User: A lone methionine sits among leucines and glutamates in a helical site on my target, a phage protein containing an RNA polymerase sigma-70 region 4 domain.

Target: MTSQEKKQYLSQYLYICDEIEDLLHDLEEWYTIAGKVTASYSGTPGGGSSDKLNSVVAKILEIKDSCAERLERMEGLKHSIEQAVASVDEIELKRILRRRYIRGWNFQQIADSLNYSYRQVTRLHGIALRKVDENLLI

Starting nanobody: EVQLVESGGGLVQAGGSLGLSCSASGLISRILGMGWYRQAPGKQREFVARIYVIGVTFYADTVKGRFTISRDNAKNTVYLQMNSLKPEDTAVYYCSSVTLGNEEYWGQGTLVTVSS

Computed backbone of the complex, before any changes:
């Protein structure tokens, strides 16, 4: 794998975390909708919005299923990335990889946290990508 | 920021059971999942179990079938029920959380000792 291909693979964890956050936001909105439907329903259980309540519940379950699927993928990606980071012997390279690809920090944030220059972080990051064992990236 | 407090550690005989709990406080609305890691003397910290806010659970192979993680539905508290304990389960158990924005928080740890 090229360094760019390794970078793309390692970035997948952050992307799936963003997808999960969006799904959880959607789920929260639908719980609010369900609460409003339930409140308007309390006076006439059989005469009004039973089909609407059923469709809201169905939507909630659909979002939960999508979120569960992404969480399974996220766990697998996190495990694979943690193993790949562990394969790099140099502690400062591990720190850069973990902060970049698990914590989601940009290079300036990483530089500030390690008291390195921005350029030193980008250089060490390039070295770290070359040392990642691509056989651990599945 | 999130603060995690573990409780329930102690000494137990092999084959016994023990329950751990972890309470979260602070910015709890951003918690995505909570779980447990453990570290035995001289070993690296290892994953034990995690539960996400929608109820999805994950377990290390070494504890499947013996440990159960659960979450109180309305709460920021998770529980780890540990059954059929072995001396190899002896470790400091750390509560951990994953938040939106990918920050990880850790508790101070609680010691579990399994005697033979």
């Amino acid at each position: 794998m090229t360094s760019q291909e390794k970078k793309q693979y390692l970035s997948q964890y952050l992307y799936i975390c963003d997808e999960i956050e969006d799904l959880l936001h959607d789920l929260e909105e639908w719980y609010t909708i369900a609460g409003k439907v339930t409140a308007s329903y309390s006076g006439t259980p059989g005469g009004g919005s039973s089909d609407k309540l059923n469709s809201v519940v169905a939507k909630i379950l659909e979002i939960k299923d999508s979120c569960a699927e992404r969480l399974e993928r996220m766990e697998g990606l996190k495990h694979s990335i943690e193993q790949a980071v562990a394969s790099v012997d140099e502690i400062e390279l591990k720190r850069i990889l973990r902060r970049r690809y698990i914590r989601g920090w940009n290079f300036q944030q990483i530089a500030d946290s390690l008291n390195y220059s921005y350029r030193q972080v980008t250089r060490l990051h390039g070295i770290a990508l070359r040392k990642v064992d691509e056989n651990l990236l599945i | 920021e999130v603060q995690l407090v573990e409780s329930g550690g102690g000494l137990v005989q092999a084959g016994g059971s023990l329950g751990l709990s972890c309470s979260a406080s602070g910015l709890i609305s951003r918690i995505l999942g909570m779980g447990w890691y453990r570290q035995a003397p001289g070993k690296q910290r290892e994953f034990v179990a995690r539960i996400y806010v929608i109820g999805v659970t994950f377990y290390a192979d070494t504890v499947k079938g013996r440990f159960t993680i659960s979450r109180d539905n309305a709460k920021n508290t998770v529980y780890l029920q540990m059954n059929s304990l072995k001396p190899e389960d002896t470790a400091v158990y750390y509560c951990s959380s994953v938040t939106l924005g990918n920050e990880e928080y850790w508790g101070q740890g609680t010691l579990v000792t399994v005697s033979s």

Where do they meet?

Reply: All structures and binding effects here are computed, with none measured in a laboratory. Numbering runs sequentially along each chain, without an antibody scheme. The binder's CDR2 loop lies against the target's L71, M74 and E75, while CDR3 reaches the target's C17, E21 and K78.

User: Binder R50 forms a salt bridge with target E75, near the like-charged K78, and binder V56 touches target A68 and L71. Would R50L/V56I strengthen binding?

Reply: No, predicted binding weakens sharply. The candidate has no reliable pose, so neither change can be singled out.

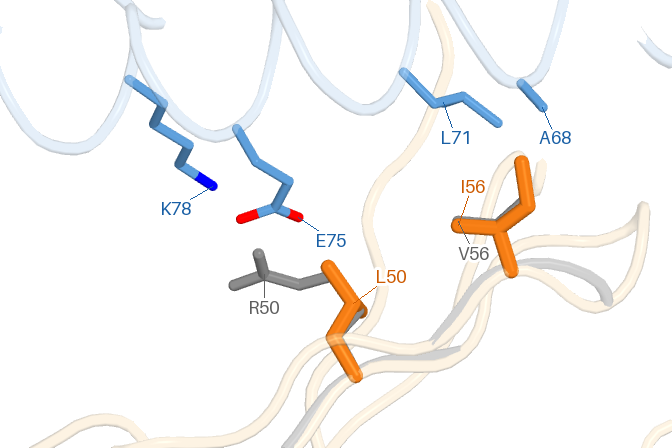
R50L/V56I, overlaid on the earlier pose near target L71 and E75, with old side chains gray, new ones orange and target residues blue. These views use one predicted model apiece and draw its polar contacts as dashes; the text counts only contacts that most of the models share.

User: Binder F58 rests on target L71, E72 and E75. Is R50K/F58I, which also alters the E75 bridge, beneficial, detrimental or neutral?

Reply: Detrimental, by prediction, with no dependable pose. Lysine keeps the charge, so its shorter reach or the loss of the ring at 58 may matter.

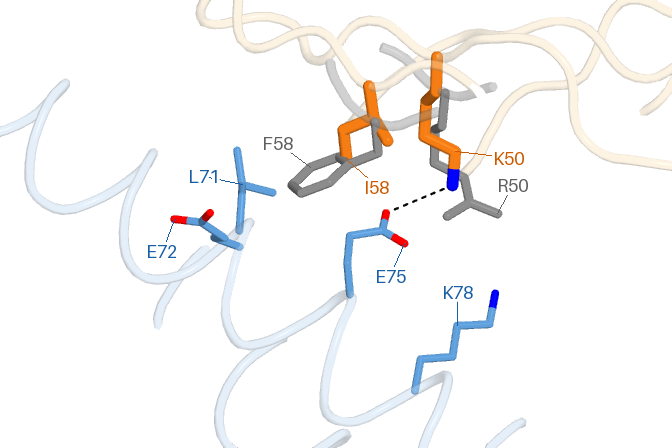
R50K/F58I beside target L71, E72, E75 and K78.

User: Binder G33 has no steady contact. Is binding preserved, improved or reduced by changing it and that same ring, as G33I/F58Y?

Reply: Greatly reduced in the prediction, and the placement is uncertain. Isoleucine could crowd the loop, or the new hydroxyl could sit badly near the target's glutamates.

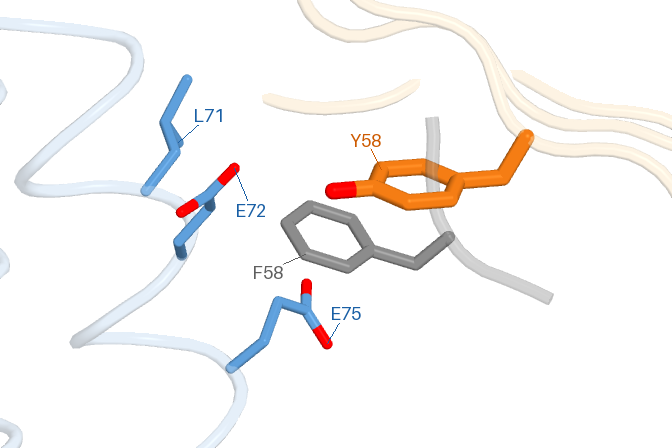
F58Y beside target L71, E72 and E75.

User: Binder Y52 covers target L71, M74 and E75, hydrogen bonding to the last. Binder E104 pairs with target K78, near E82. Before I order Y52V/E104Q, is it better or worse?

Reply: Predicted to be much worse, without a trustworthy pose. A ring, its hydrogen bond and a salt bridge all go, and any could contribute.

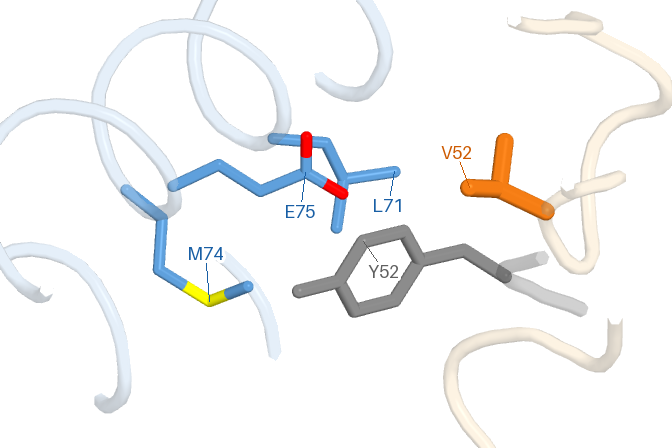
Y52V beside target L71, M74 and E75.

User: Binder I54 touches target C67, A68 and L71. What does R50L/I54L, again removing the E75 bridge, do to affinity?

Reply: Predicted affinity holds steady. L50 only grazes target E75, and L54 meets target K64 and C67. Binder L32 gains target L71 and M74, while binder N102 trades target C17 and R103 for a hydrogen bond to Y13. The bridge seems dispensable here, though gains could mask a cost.

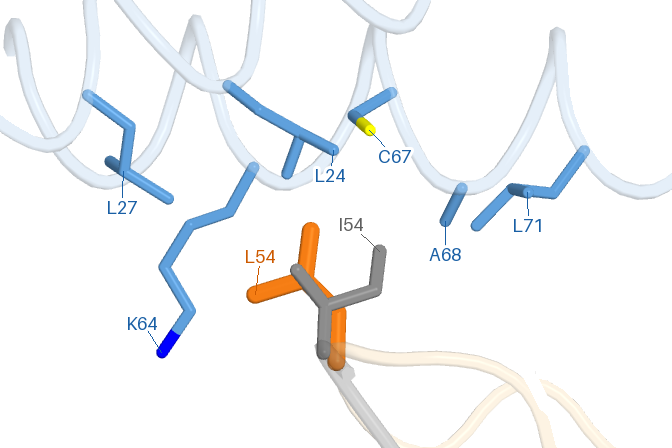
I54L among target L24, K64, C67 and L71.

User: Binder R30 has no regular partner, and V56 touches target A68 and L71. Summarise the consequence of R30H/V56F.

Reply: Essentially unaltered binding is predicted. H30 stays free, and the pose shifts. F56 adds target E72 as binder F58 loses it, so the extra ring may merely redistribute contact.

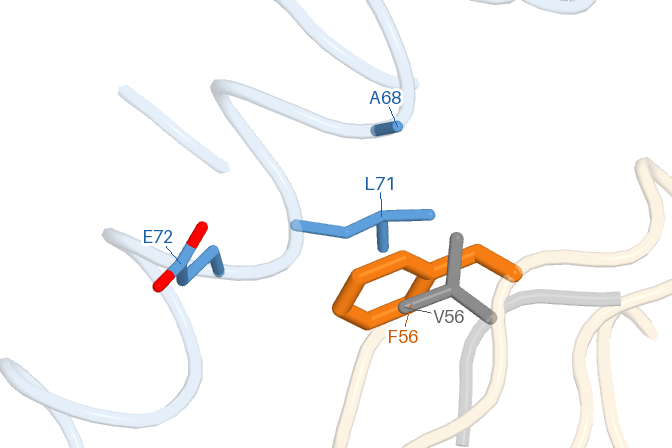
V56F beside target A68, L71 and E72.

User: Binder L100 leans on target E21, and Y52 on target L71, M74 and E75. Would Y52W/L100F bind more tightly?

Reply: Yes, by prediction, and it becomes the best design so far. W52 covers target L71 and M74 and donates a hydrogen bond to E75, while F100 stays on target E21. Binder Y37 and the G101 backbone gain hydrogen bonds to target E82 and E21, respectively. Broader rings may fill the interface better, but their shares are unresolved.

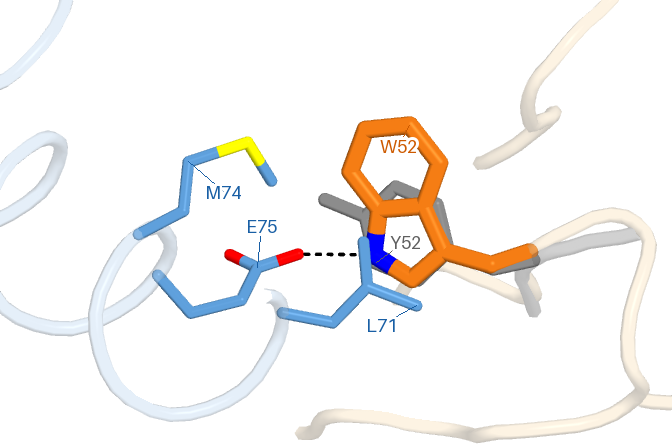
Y52W beside target L71, M74 and E75.

User: Binder R50 now bridges target E75 and lies against K78, and F58 still covers target L71, E72 and E75. Which label fits R50H/F58Y?

Reply: Strongly detrimental in the prediction, with no clear pose. Both candidates carrying F58Y fare badly, casting suspicion on the hydroxyl, although each has another change.

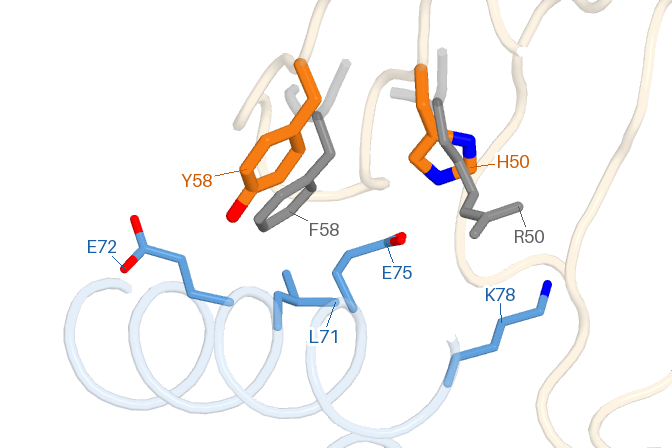
R50H/F58Y beside target L71, E72, E75 and K78.

User: Binder F100 touches target E21. Does reverting it, F100L, preserve, improve or reduce binding?

Reply: It reduces predicted binding. Leucine still touches E21, so the contacts don't explain the drop. The ring helps in this background, perhaps by covering more of the glutamate's carbon chain.

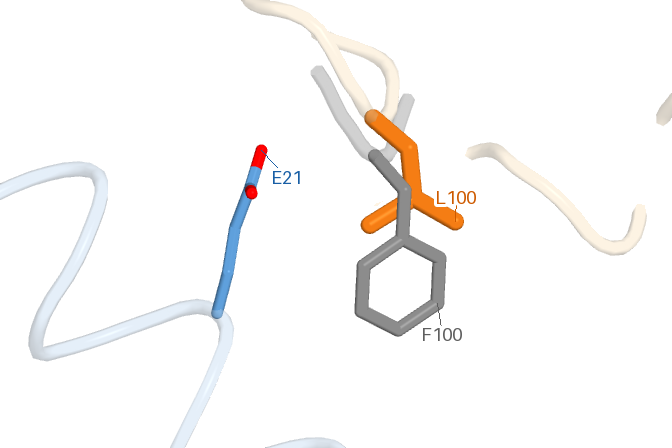
F100L beside target E21.

User: Binder T99 only brushes target E21, and R50 holds target E75 and K78. If I order R50N/T99Q, do I get better or worse binding?

Reply: Neither, it is predicted to be about the same. N50 hydrogen bonds to target E75, Q99 has no steady partner, and binder L32 leaves target L24. A neutral donor may be able to stand in for the charge.

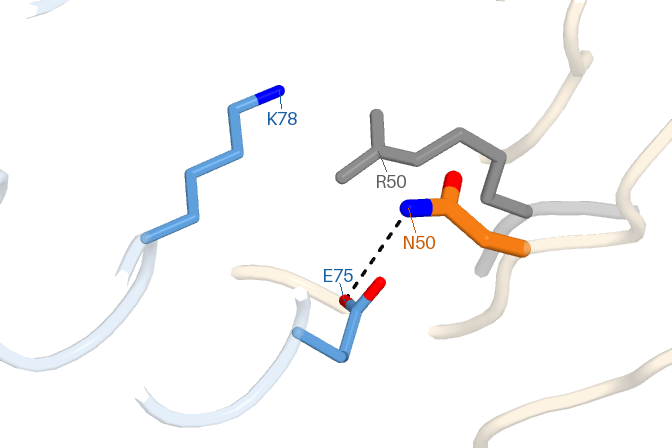
R50N beside target E75 and K78.

User: Binder I54 now touches target C67 and L71, and F58 also lies on L71. How does I54T/F58R affect affinity?

Reply: It lowers predicted affinity steeply, leaving no credible pose. Two polar substitutions probably suit the hydrophobic patch around target L71 poorly.

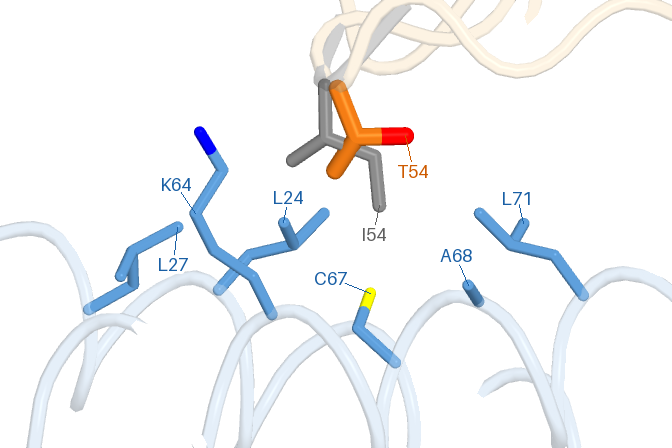
I54T, overlaid on the earlier pose near target L24, C67 and L71.

User: Binder N102 touches target C17, and W52 holds target L71, M74 and E75. Sum up W52R/N102W.

Reply: Greatly reduced binding is expected, and no pose is convincing. Arginine puts a charge against hydrophobic residues, and tryptophan may be too bulky at 102.

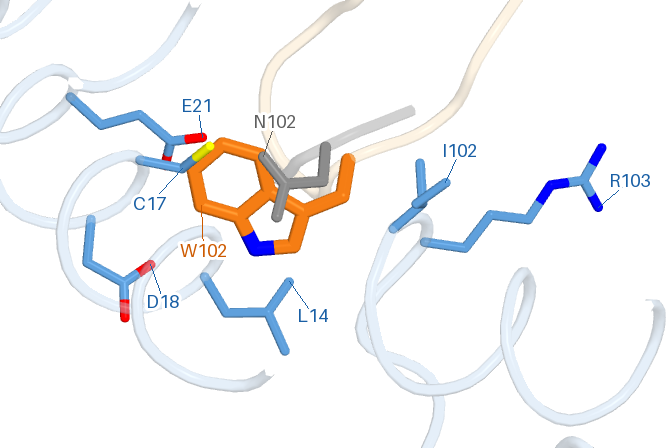
N102W, overlaid on the earlier pose near target L14, C17 and R103.

User: Would changing only that contact with target C17, as N102Q, strengthen binding?

Reply: No, predicted binding weakens. Q102 still touches C17, and binder R50 comes near the like-charged target K78. The longer amide may fit less well, though the contacts give no clear cause.

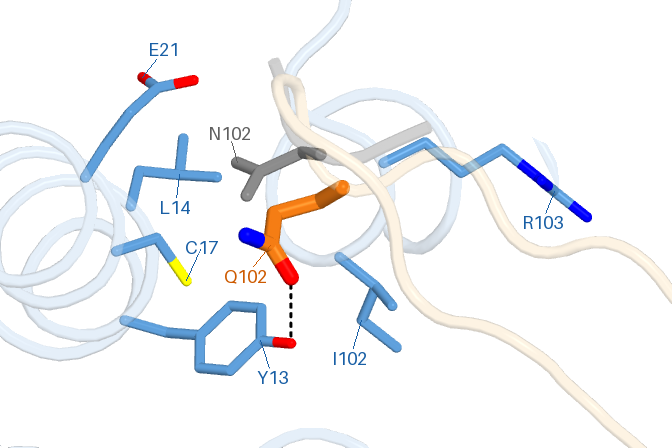
N102Q beside target L14, C17 and R103.

User: Binder I54 sits on target C67 and L71. How would you label I54L alone?

Reply: Beneficial, by prediction, making this the best design so far. L54 meets target K64 and C67, while binder F100 takes over target L24 from binder L32. Leucine's branching may fit better here. The earlier even result for R50L/I54L could reflect offsetting effects or its different background.

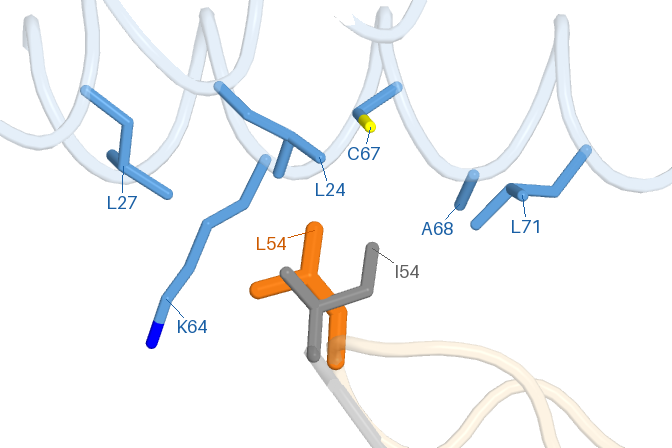
I54L among target L24, K64, C67 and L71.

User: Binder N102 now touches target C17 and R103, and G33 has no steady partner. Does G33A/N102L preserve, improve or reduce binding?

Reply: Predicted binding is much reduced. The pose shifts, putting L102 on target L61, while A33 stays out of contact. Binder Y37 and W52 lose their hydrogen bonds to target E82 and E75. Either change could disturb the loops.

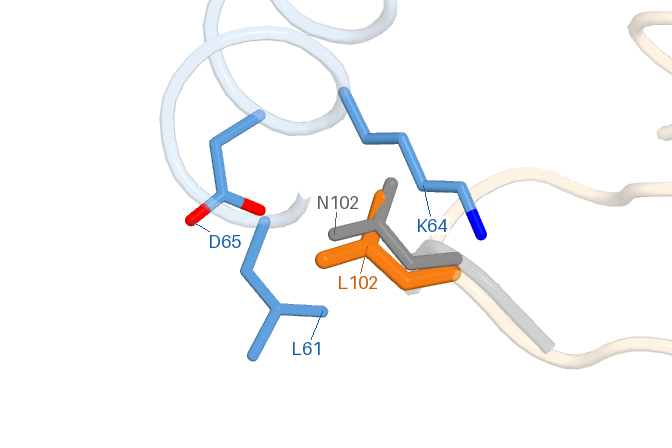
N102L near target L61, K64 and D65, with the old binder overlaid on the new pose.

User: Binder I28 has no steady contact, and V98 just grazes target Y13 and K78. Would ordering I28T/V98E get me a better or worse binder?

Reply: Better, by prediction, and it becomes the best design so far. T28 stays free, while E98 hydrogen bonds to target Y13 and forms a salt bridge with target K78. Binder R30 also pairs with target E28, although binder G101 loses its bond to target E21. A carboxylate suits those two donors, making V98E the likelier contributor, but it is never tried alone.

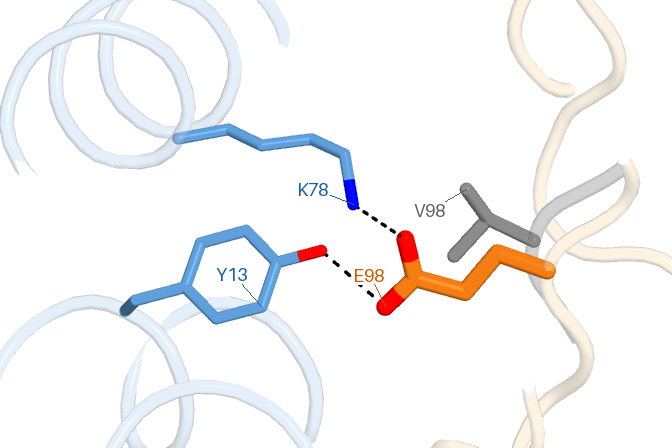
V98E beside target Y13 and K78.

User: Which design is best overall?

Reply: The one carrying I28T/Y52W/I54L/V98E/L100F. It has a confident modelled interface and is predicted to bind far better than the start.

Final design: EVQLVESGGGLVQAGGSLGLSCSASGLTSRILGMGWYRQAPGKQREFVARIWVLGVTFYADTVKGRFTISRDNAKNTVYLQMNSLKPEDTAVYYCSSETFGNEEYWGQGTLVTVSS

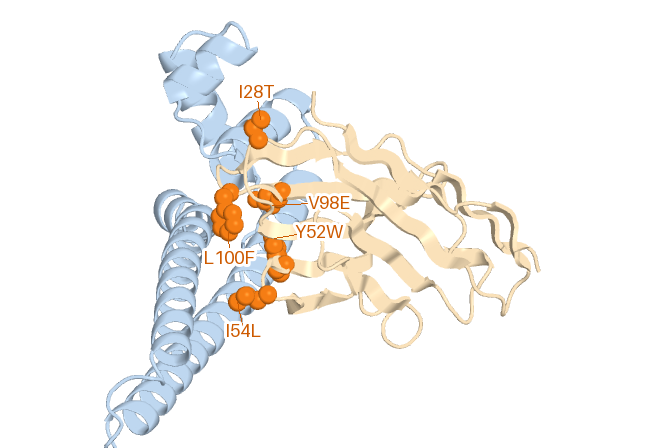
The final complex, with the target pale blue, the binder pale orange and changed side chains as orange spheres.

User: What does this target want from a binder?

Reply: The predictions favor hydrophobic cover over target L24, C67, L71 and M74, supplied by binder W52, V53, L54, V56 and F58, with W52 also donating to target E75. They prefer phenylalanine to leucine at binder 100, against target I20, E21 and L24, and asparagine to glutamine at binder 102.

Around that core, the favored design matches charges: binder E98 and E104 meet target K78, and binder R30 and R50 meet target E28 and E75, though both arginines appear replaceable.

The predictions discourage replacing F58, losing the ring at binder 52, and enlarging G33 or N102. Except for N102Q, those warnings rest on paired changes, so individual blame remains uncertain.